# Side-chain chemistry of a minibinder against an HNH endonuclease

This site on an HNH endonuclease from Chloroflexota posed a mixed chemical problem. Aromatic, aliphatic and proline surfaces lay among charges of both signs and exposed loop backbone, so a binder had to cover nonpolar patches without stranding polar groups. All structures and changes in binding described here came from computation, not experiment.

Target sequence: MKFKLIRPTLETPFHIDWAWFDRNHLNAESFVRGQLCYSCHQRFEKGLAVEEVDHIDPETGEVIRMDSLRESILAHCQMQPDYLAPDVPVMQAILRVFLANNNQPLTAVGLSQRLRRSDAETLLRLLTASGVQNGVVPVKL

Starting binder, 82 residues: DEELEEVKEIAKKIIKEFGLKNLEEIKKLIQKAQEKGGYESRKKIMKKLNLTPEEYAYAHDLLMFYLFNDELFKKLEKAMKQ

Computed backbone of the complex, before any changes:
């Protein structure tokens, strides 16, 4: 082992690092599009524009500006039965969890509780695997 | 290594059922299966391999873990020759 502080643990919070996509020359929009439910995916394929829209937080009533992909996920996709269905691969499901919770950090334990189909040790191993590319990284302290 | 034997058996089944030549072709299958949100491709793969949704998701993630990591890919290649 090189350093304890470099290796994530079950207590390490993770989140989506949007800058990670730019650093790796990847299109973050494409990854977000992949997380749309079936009906919303069809709408954007048929030409619904990706543009800035208002999203009203249903808990607080707060109005937040975001792109229409993210808004579709928050307002519609996350409530669909196929959003975290058992056939969704876990690394995609993890991304979907963060898209639905406004990218609030979660540990592997917190993710396991949300997904209810993988234990936290398995999730931690997948999140830290070399070569996995989904933009989910440890939060910097 | 129990996990390595598990992914080896999954890879063999995929090669057999889809008529593939090697692990590189499994990579292509997985990438293609994610197109357009993957909804239709996942259903076809689950039916062809006779997998439950949970088994499909597990197999997909395990294959991603091994096939897109250079060290694990080589380890799997070696095990496939047994």

Initially, the binder's helix 4 lay along target Pro86, Asp87, Pro89 and Val90 and reached Arg125 and Ala129, while helix 3 met target Tyr38 and Asp87. Each variant was made from the template, meaning the best design up to that point.

## Variant 1: Phe68Asn

Phe68Asn, in helix 4, decreased predicted affinity and was not kept. The phenylalanine had only grazed target Gly131, and the variant could not be placed reliably on the target, so the contacts left the loss unexplained.

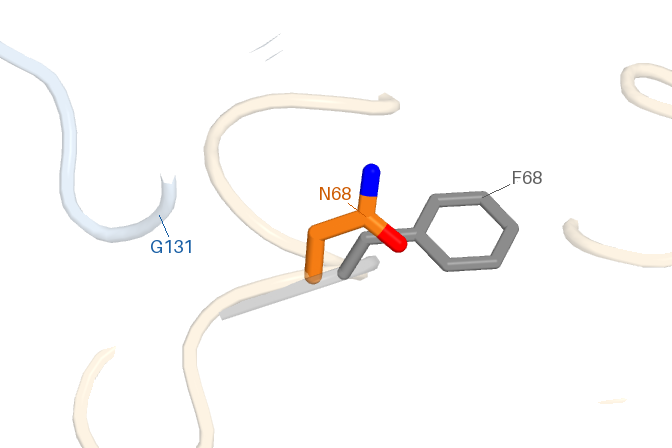
Phe68Asn beside target Gly131, with the old side chain in gray, the new one in orange and the target in blue. Here and below, any dashes link polar atoms that lie close in one sampled model; only those that persist from model to model count as bonds in the text.

## Variant 2: Gln34Ile and Met46Lys

Together, Gln34Ile in helix 2 and Met46Lys in helix 3 increased predicted affinity, and both entered the template. Where glutamine had brushed target Gln92, isoleucine packed against Phe31 and Gln92, its backbone hydrogen-bonding to Gln35. Lysine turned methionine's packing against target Asp87 into a salt bridge, while binder Arg42 lost its own bridge there. Better nonpolar burial, the new charge pair or both may have helped.

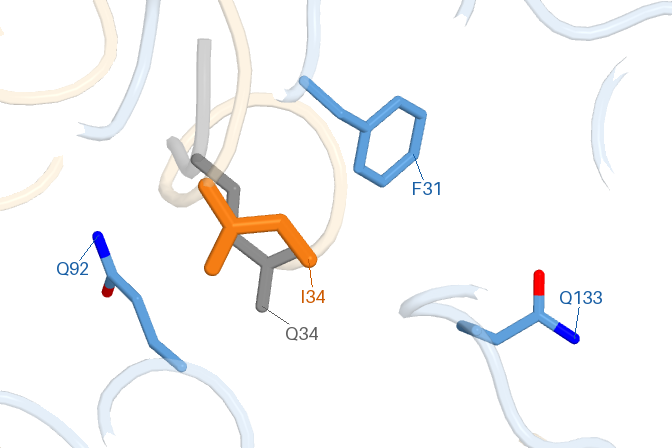
Gln34Ile with target Phe31, Gln92 and Gln133, the old binder laid onto the new pose.

## Variant 3: Ile15Met and Lys36Glu

Predicted affinity decreased with Ile15Met in helix 1 and Lys36Glu in the loop after helix 2. Neither residue at position 15 touched the target consistently. Lysine had hydrogen-bonded through its backbone to target Ser30 and formed a salt bridge with Glu45, whereas glutamate made only a backbone hydrogen bond to target His41. Charge reversal near Glu45 was a plausible cause, and the template stayed unchanged.

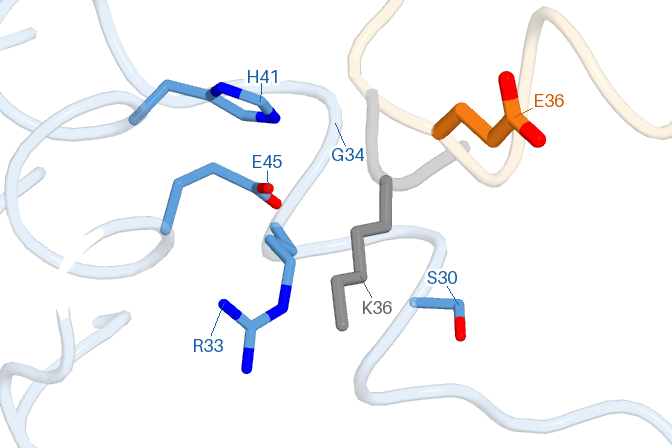
Lys36Glu with target Ser30, Arg33, Gly34, His41 and Glu45.

## Variant 4: Lys36Gly and Glu54Asp

Pairing Lys36Gly with Glu54Asp in helix 4 decreased predicted affinity sharply. Glycine removed the side chain that reached target Glu45, and aspartate shortened one that rested against target Pro86. No dependable binding arrangement emerged, and this variant alone could not separate the two effects.

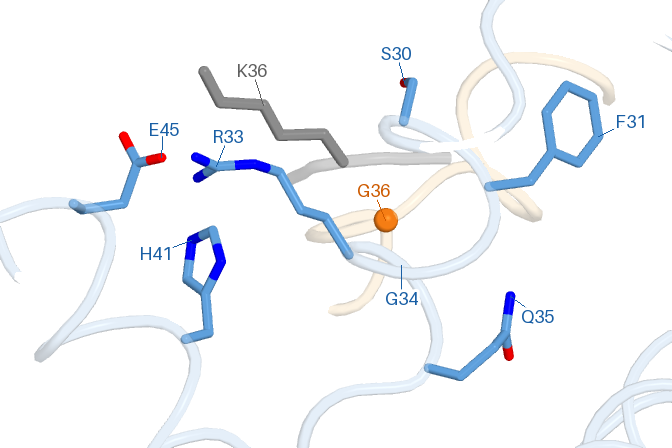
Lys36Gly laid onto the earlier design's pose, with target Ser30, Phe31, Arg33, Gly34, Gln35, His41 and Glu45.

## Variant 5: Lys36Glu

On its own, Lys36Glu decreased predicted affinity. Glutamate only skimmed target Ser30 and Gly34, losing the Ser30 hydrogen bonds and the Glu45 salt bridge. The substitution was thus unfavorable even without Ile15Met, probably because an acid could not partner another acid.

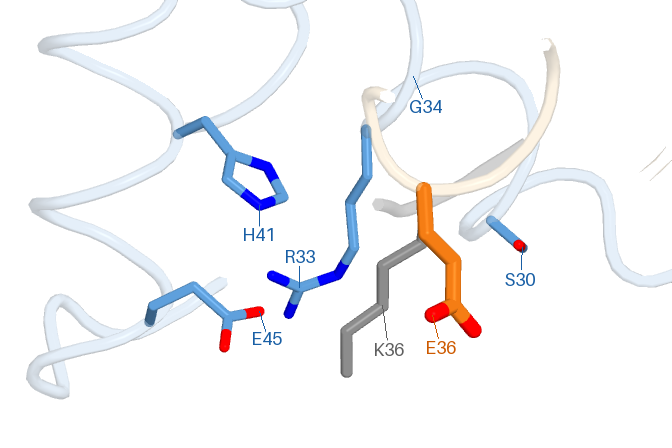
Lys36Glu among target Ser30, Arg33, Gly34, His41 and Glu45.

## Variant 6: Asp61Tyr

Asp61Tyr, midway along helix 4, brought a large decrease in predicted affinity. Aspartate had packed against target Pro89 and Val90 and hydrogen-bonded to the backbone of Val90 and Met91. A small carboxylate suits exposed backbone amides, and a bulky ring presumably could not replace it, although the variant's placement was uncertain.

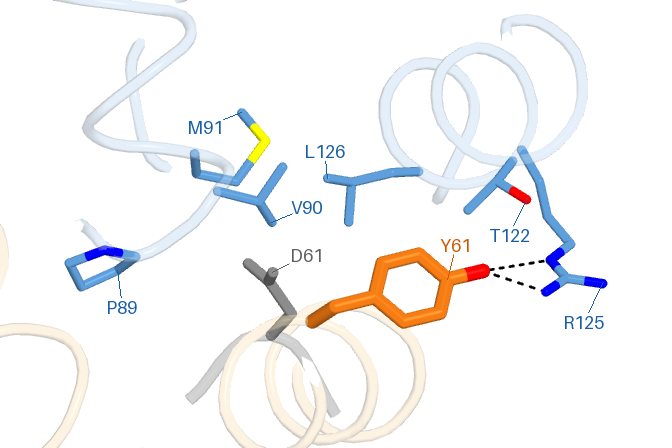
Asp61Tyr with target Pro89, Val90, Met91, Thr122, Arg125 and Leu126.

## Variant 7: Lys46Arg

With Lys46Arg in helix 3, predicted affinity decreased steeply. Lysine had formed a salt bridge with target Asp87, while arginine gave no trustworthy model of the complex. Since the charge was conserved, the larger, flat guanidinium group may have fitted poorly.

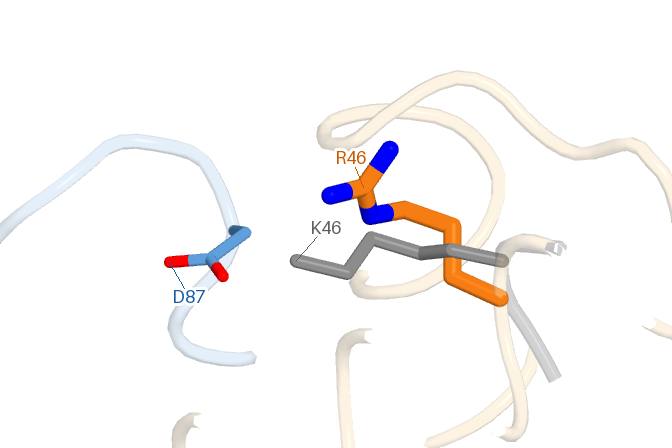
Lys46Arg beside target Asp87.

## Variant 8: Lys36Gln and Glu54Arg

Lys36Gln combined with Glu54Arg greatly decreased predicted affinity. Neutral glutamine lost the bridge to target Glu45 and scarcely reached Ser30, while arginine still lay against target Pro86. The binder shifted, and its Ile34 lost contact with target Gln35 and Gln92. Both substitutions altered charge, and either could have driven the movement.

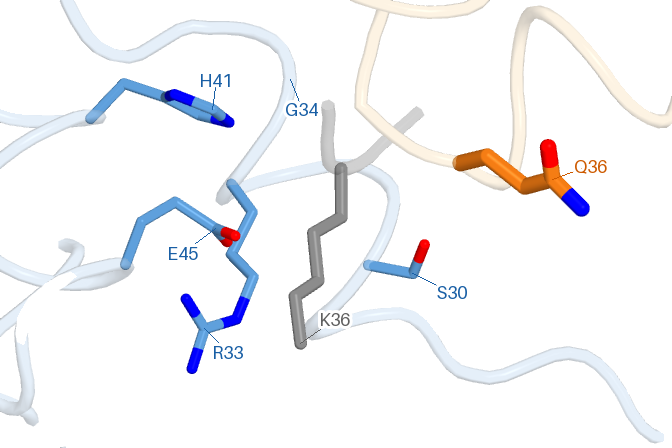
Lys36Gln with target Ser30, Arg33, Gly34, His41 and Glu45.

## Variant 9: Tyr56Met and Phe68Lys

The helix 4 substitutions Tyr56Met and Phe68Lys decreased predicted affinity markedly. In the template, tyrosine had rested against target Pro89, and phenylalanine against Gly131 and Gln133. Exchanging both rings for flexible chains may have cost packing, but there was no reliable structure to check this against.

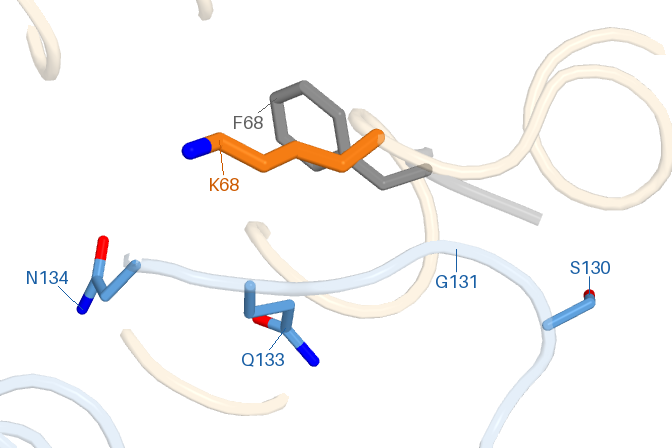
Phe68Lys with target Ser130, Gly131, Gln133 and Asn134.

## Variant 10: Lys36Gly

Lys36Gly alone decreased predicted affinity. The backbone hydrogen bonds to target Ser30 survived, but the bridge to Glu45 disappeared, as did that between binder Lys46 and target Asp87. The lysine side chain therefore seemed to matter in its own right. The loss was milder than in variant 4, suggesting that Glu54Asp had contributed there.

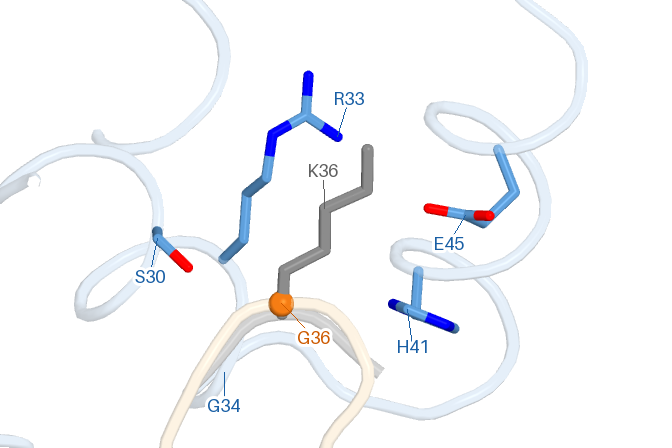
Lys36Gly among target Ser30, Arg33, Gly34, His41 and Glu45.

## Variant 11: Ile30Leu and Phe65Tyr

Ile30Leu in helix 2 and Phe65Tyr in helix 4 produced a large increase in predicted affinity, and both were carried forward. Position 30 had no lasting target contact before or after. Tyrosine kept the ring's packing against target Arg125 and Ala129 and added Leu126, although binder Asn69 lost a hydrogen bond to target Ser130. The broader packing was a plausible explanation, but leucine could also have acted through the binder's fold.

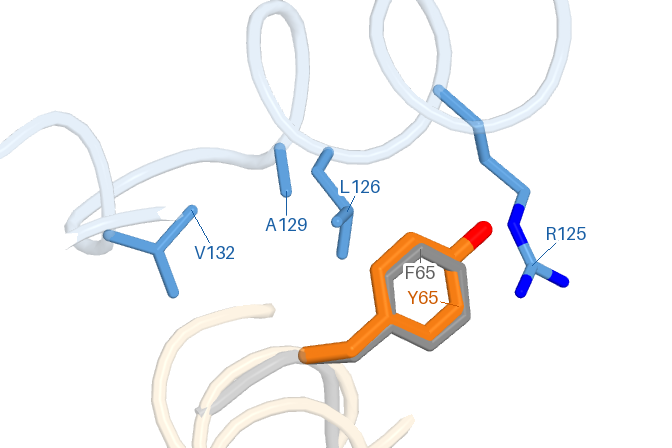
Phe65Tyr with target Arg125, Leu126, Ala129 and Val132.

## Variant 12: Glu2Lys and Phe68Asn

When Glu2Lys in helix 1 accompanied Phe68Asn, predicted affinity increased, giving a new template. Neither residue at position 2 engaged the target steadily. Phenylalanine had simply lain against target Gly131, whereas asparagine hydrogen-bonded to the backbone of Gly131 and Val132 and packed against Gln133. A small amide is well suited to such exposed backbone. Because Phe68Asn had been unfavorable in variant 1, any benefit apparently depended on the intervening substitutions or on Glu2Lys.

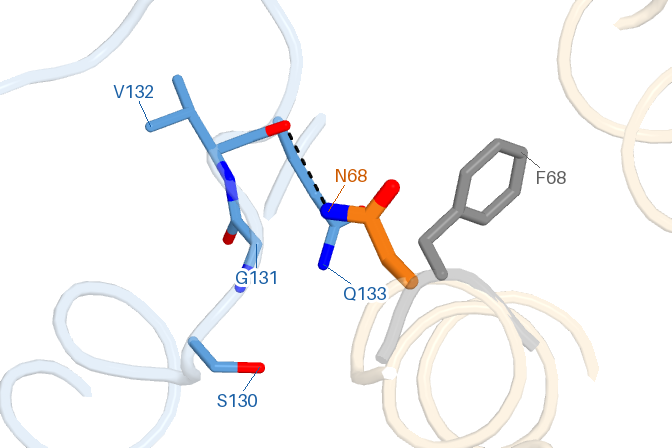
Phe68Asn with target Ser130, Gly131, Val132 and Gln133.

## Variant 13: Ile34Thr and Asn69Gln

Ile34Thr, together with Asn69Gln in the loop after helix 4, decreased predicted affinity. Threonine retained isoleucine's partners, and glutamine turned a glancing contact with target Ser130 into packing and hydrogen bonds. However, binder Asn68 lost its hold on target Val132 and Gln133. That loss, or threonine's smaller nonpolar surface, may have outweighed the gains.

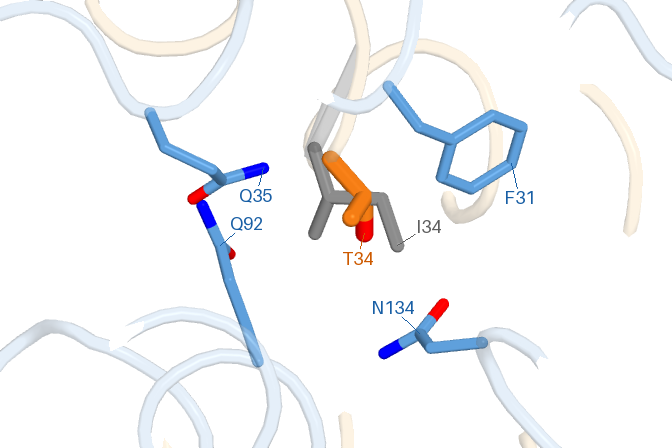
Ile34Thr with target Phe31, Gln35, Gln92 and Asn134.

## Variant 14: Pro53Ile and Glu54Val

After Pro53Ile and Glu54Val were introduced early in helix 4, predicted affinity decreased substantially. Proline had sat against target Asp87 and glutamate against Pro86, and the variant found no convincing position. Proline and glutamate often favor the start of a helix, so two beta-branched replacements may have disturbed its shape.

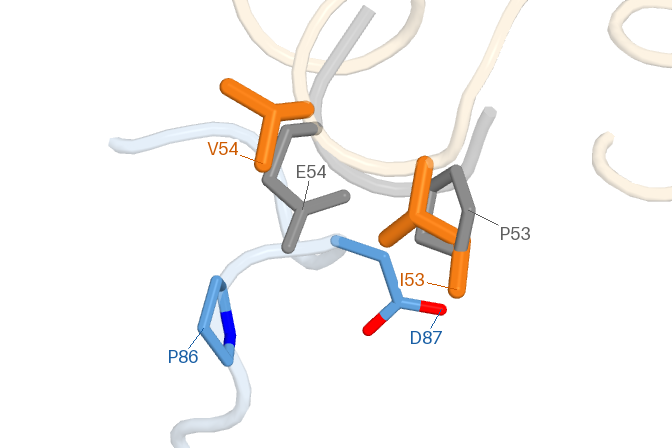
Pro53Ile and Glu54Val beside target Pro86 and Asp87.

## Variant 15: Gln31Leu

Gln31Leu, in helix 2, increased predicted affinity and joined the template. Glutamine had brushed target Leu26, and leucine touched target Phe31 only lightly, so local contacts explained little. Elsewhere, binder Pro53 and Met64 gained packing against target Pro86 and Gln133, respectively, and binder Asn68 hydrogen-bonded to the backbone of target Ser130. The binder may have settled more closely overall.

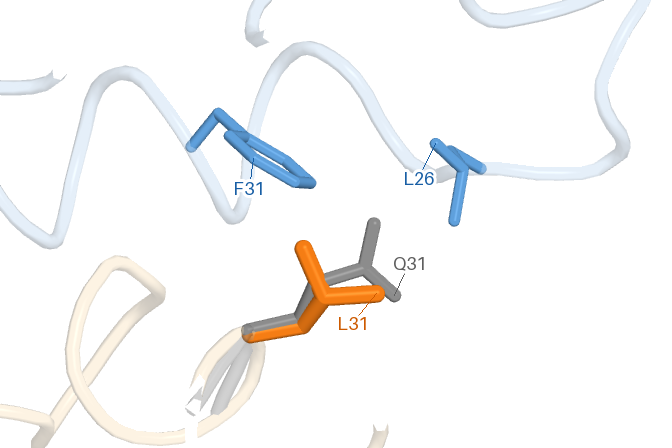
Gln31Leu with target Leu26 and Phe31.

## Variant 16: Arg42Asn and Met64Leu

For Arg42Asn in helix 3 with Met64Leu in helix 4, the result was a large decrease in predicted affinity. Asparagine removed a positive charge near target Arg96 and hydrogen-bonded to Gln92. Yet leucine lost methionine's packing against target Gln133, and binder Lys36 lost its hydrogen bonds to target Ser30. These losses apparently exceeded any relief of repulsion, though neither substitution was tested alone.

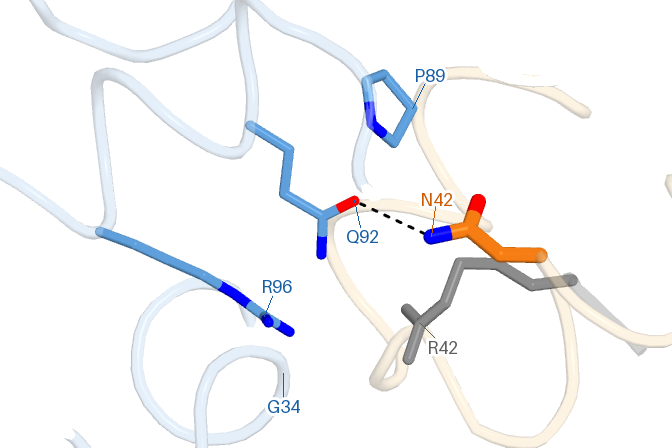
Arg42Asn with target Gly34, Pro89, Gln92 and Arg96.

## Variant 17: Ile34Asn

Ile34Asn decreased predicted affinity strongly. Asparagine retained the contacts with target Gln35 and Gln92 but no longer packed against Phe31, and binder Met64 and Asn68 lost contacts farther away. Binder Leu31 gained packing against target Phe31 without rescuing the design. As variant 13 had hinted, position 34 seemed to prefer a nonpolar side chain.

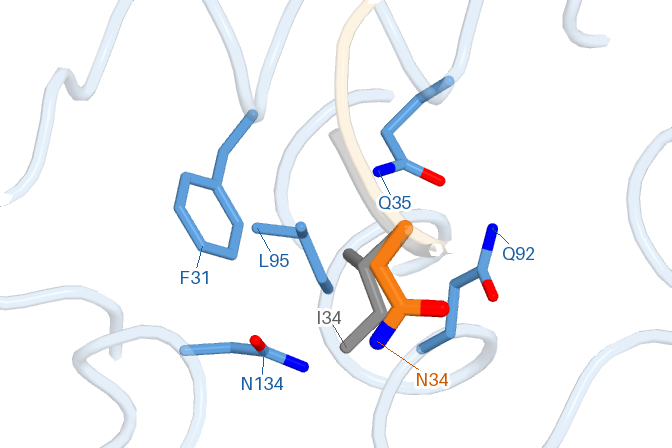
Ile34Asn with target Phe31, Gln35, Gln92, Leu95 and Asn134.

## The resulting design

Variant 15 was the best design overall, with predicted affinity far above that of the start. It carried Glu2Lys, Ile30Leu, Gln31Leu, Gln34Ile, Met46Lys, Phe65Tyr and Phe68Asn, and its interface was modelled with confidence.

Final sequence: DKELEEVKEIAKKIIKEFGLKNLEEIKKLLLKAIEKGGYESRKKIKKKLNLTPEEYAYAHDLLMYYLNNDELFKKLEKAMKQ

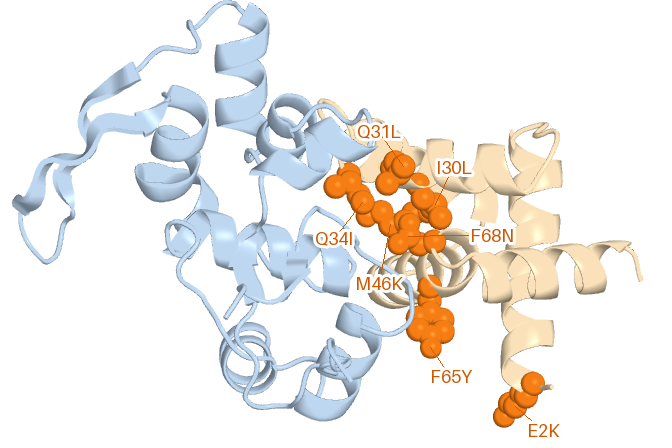
The whole final complex, with the target pale blue, the binder pale orange and side chains that differ from the start as orange spheres.

## What the predictions favored

Around the binder's helix 2, the predictions favored nonpolar Leu31 and Ile34 near target Phe31, followed by Lys36, whose backbone met target Ser30 while its charge reached Glu45. In helix 3, they favored lysine at position 46 opposite target Asp87.

Helix 4 carried much of the modelled interface. Its Pro53 and Glu54 met target Pro86, its Tyr56 and His60 rings covered target Pro89, and its small, acidic Asp61 bonded to the backbone of target Val90 and Met91. Farther along, the preferred design placed flexible Met64 against target Gln133, aromatic Tyr65 against target Arg125, with a hydrogen bond as well, and the Asn68 amide beside the target's loop backbone. Several of these preferences rested on paired substitutions, and that for Asn68 depended on context.

The predictions argued against removing or reversing the binder's charge at position 36, a polar side chain at 34, a bulky ring at 61, arginine at 46, and beta-branched residues at 53 and 54 together. They also disfavored variants that gained a local hydrogen bond while losing established contacts elsewhere.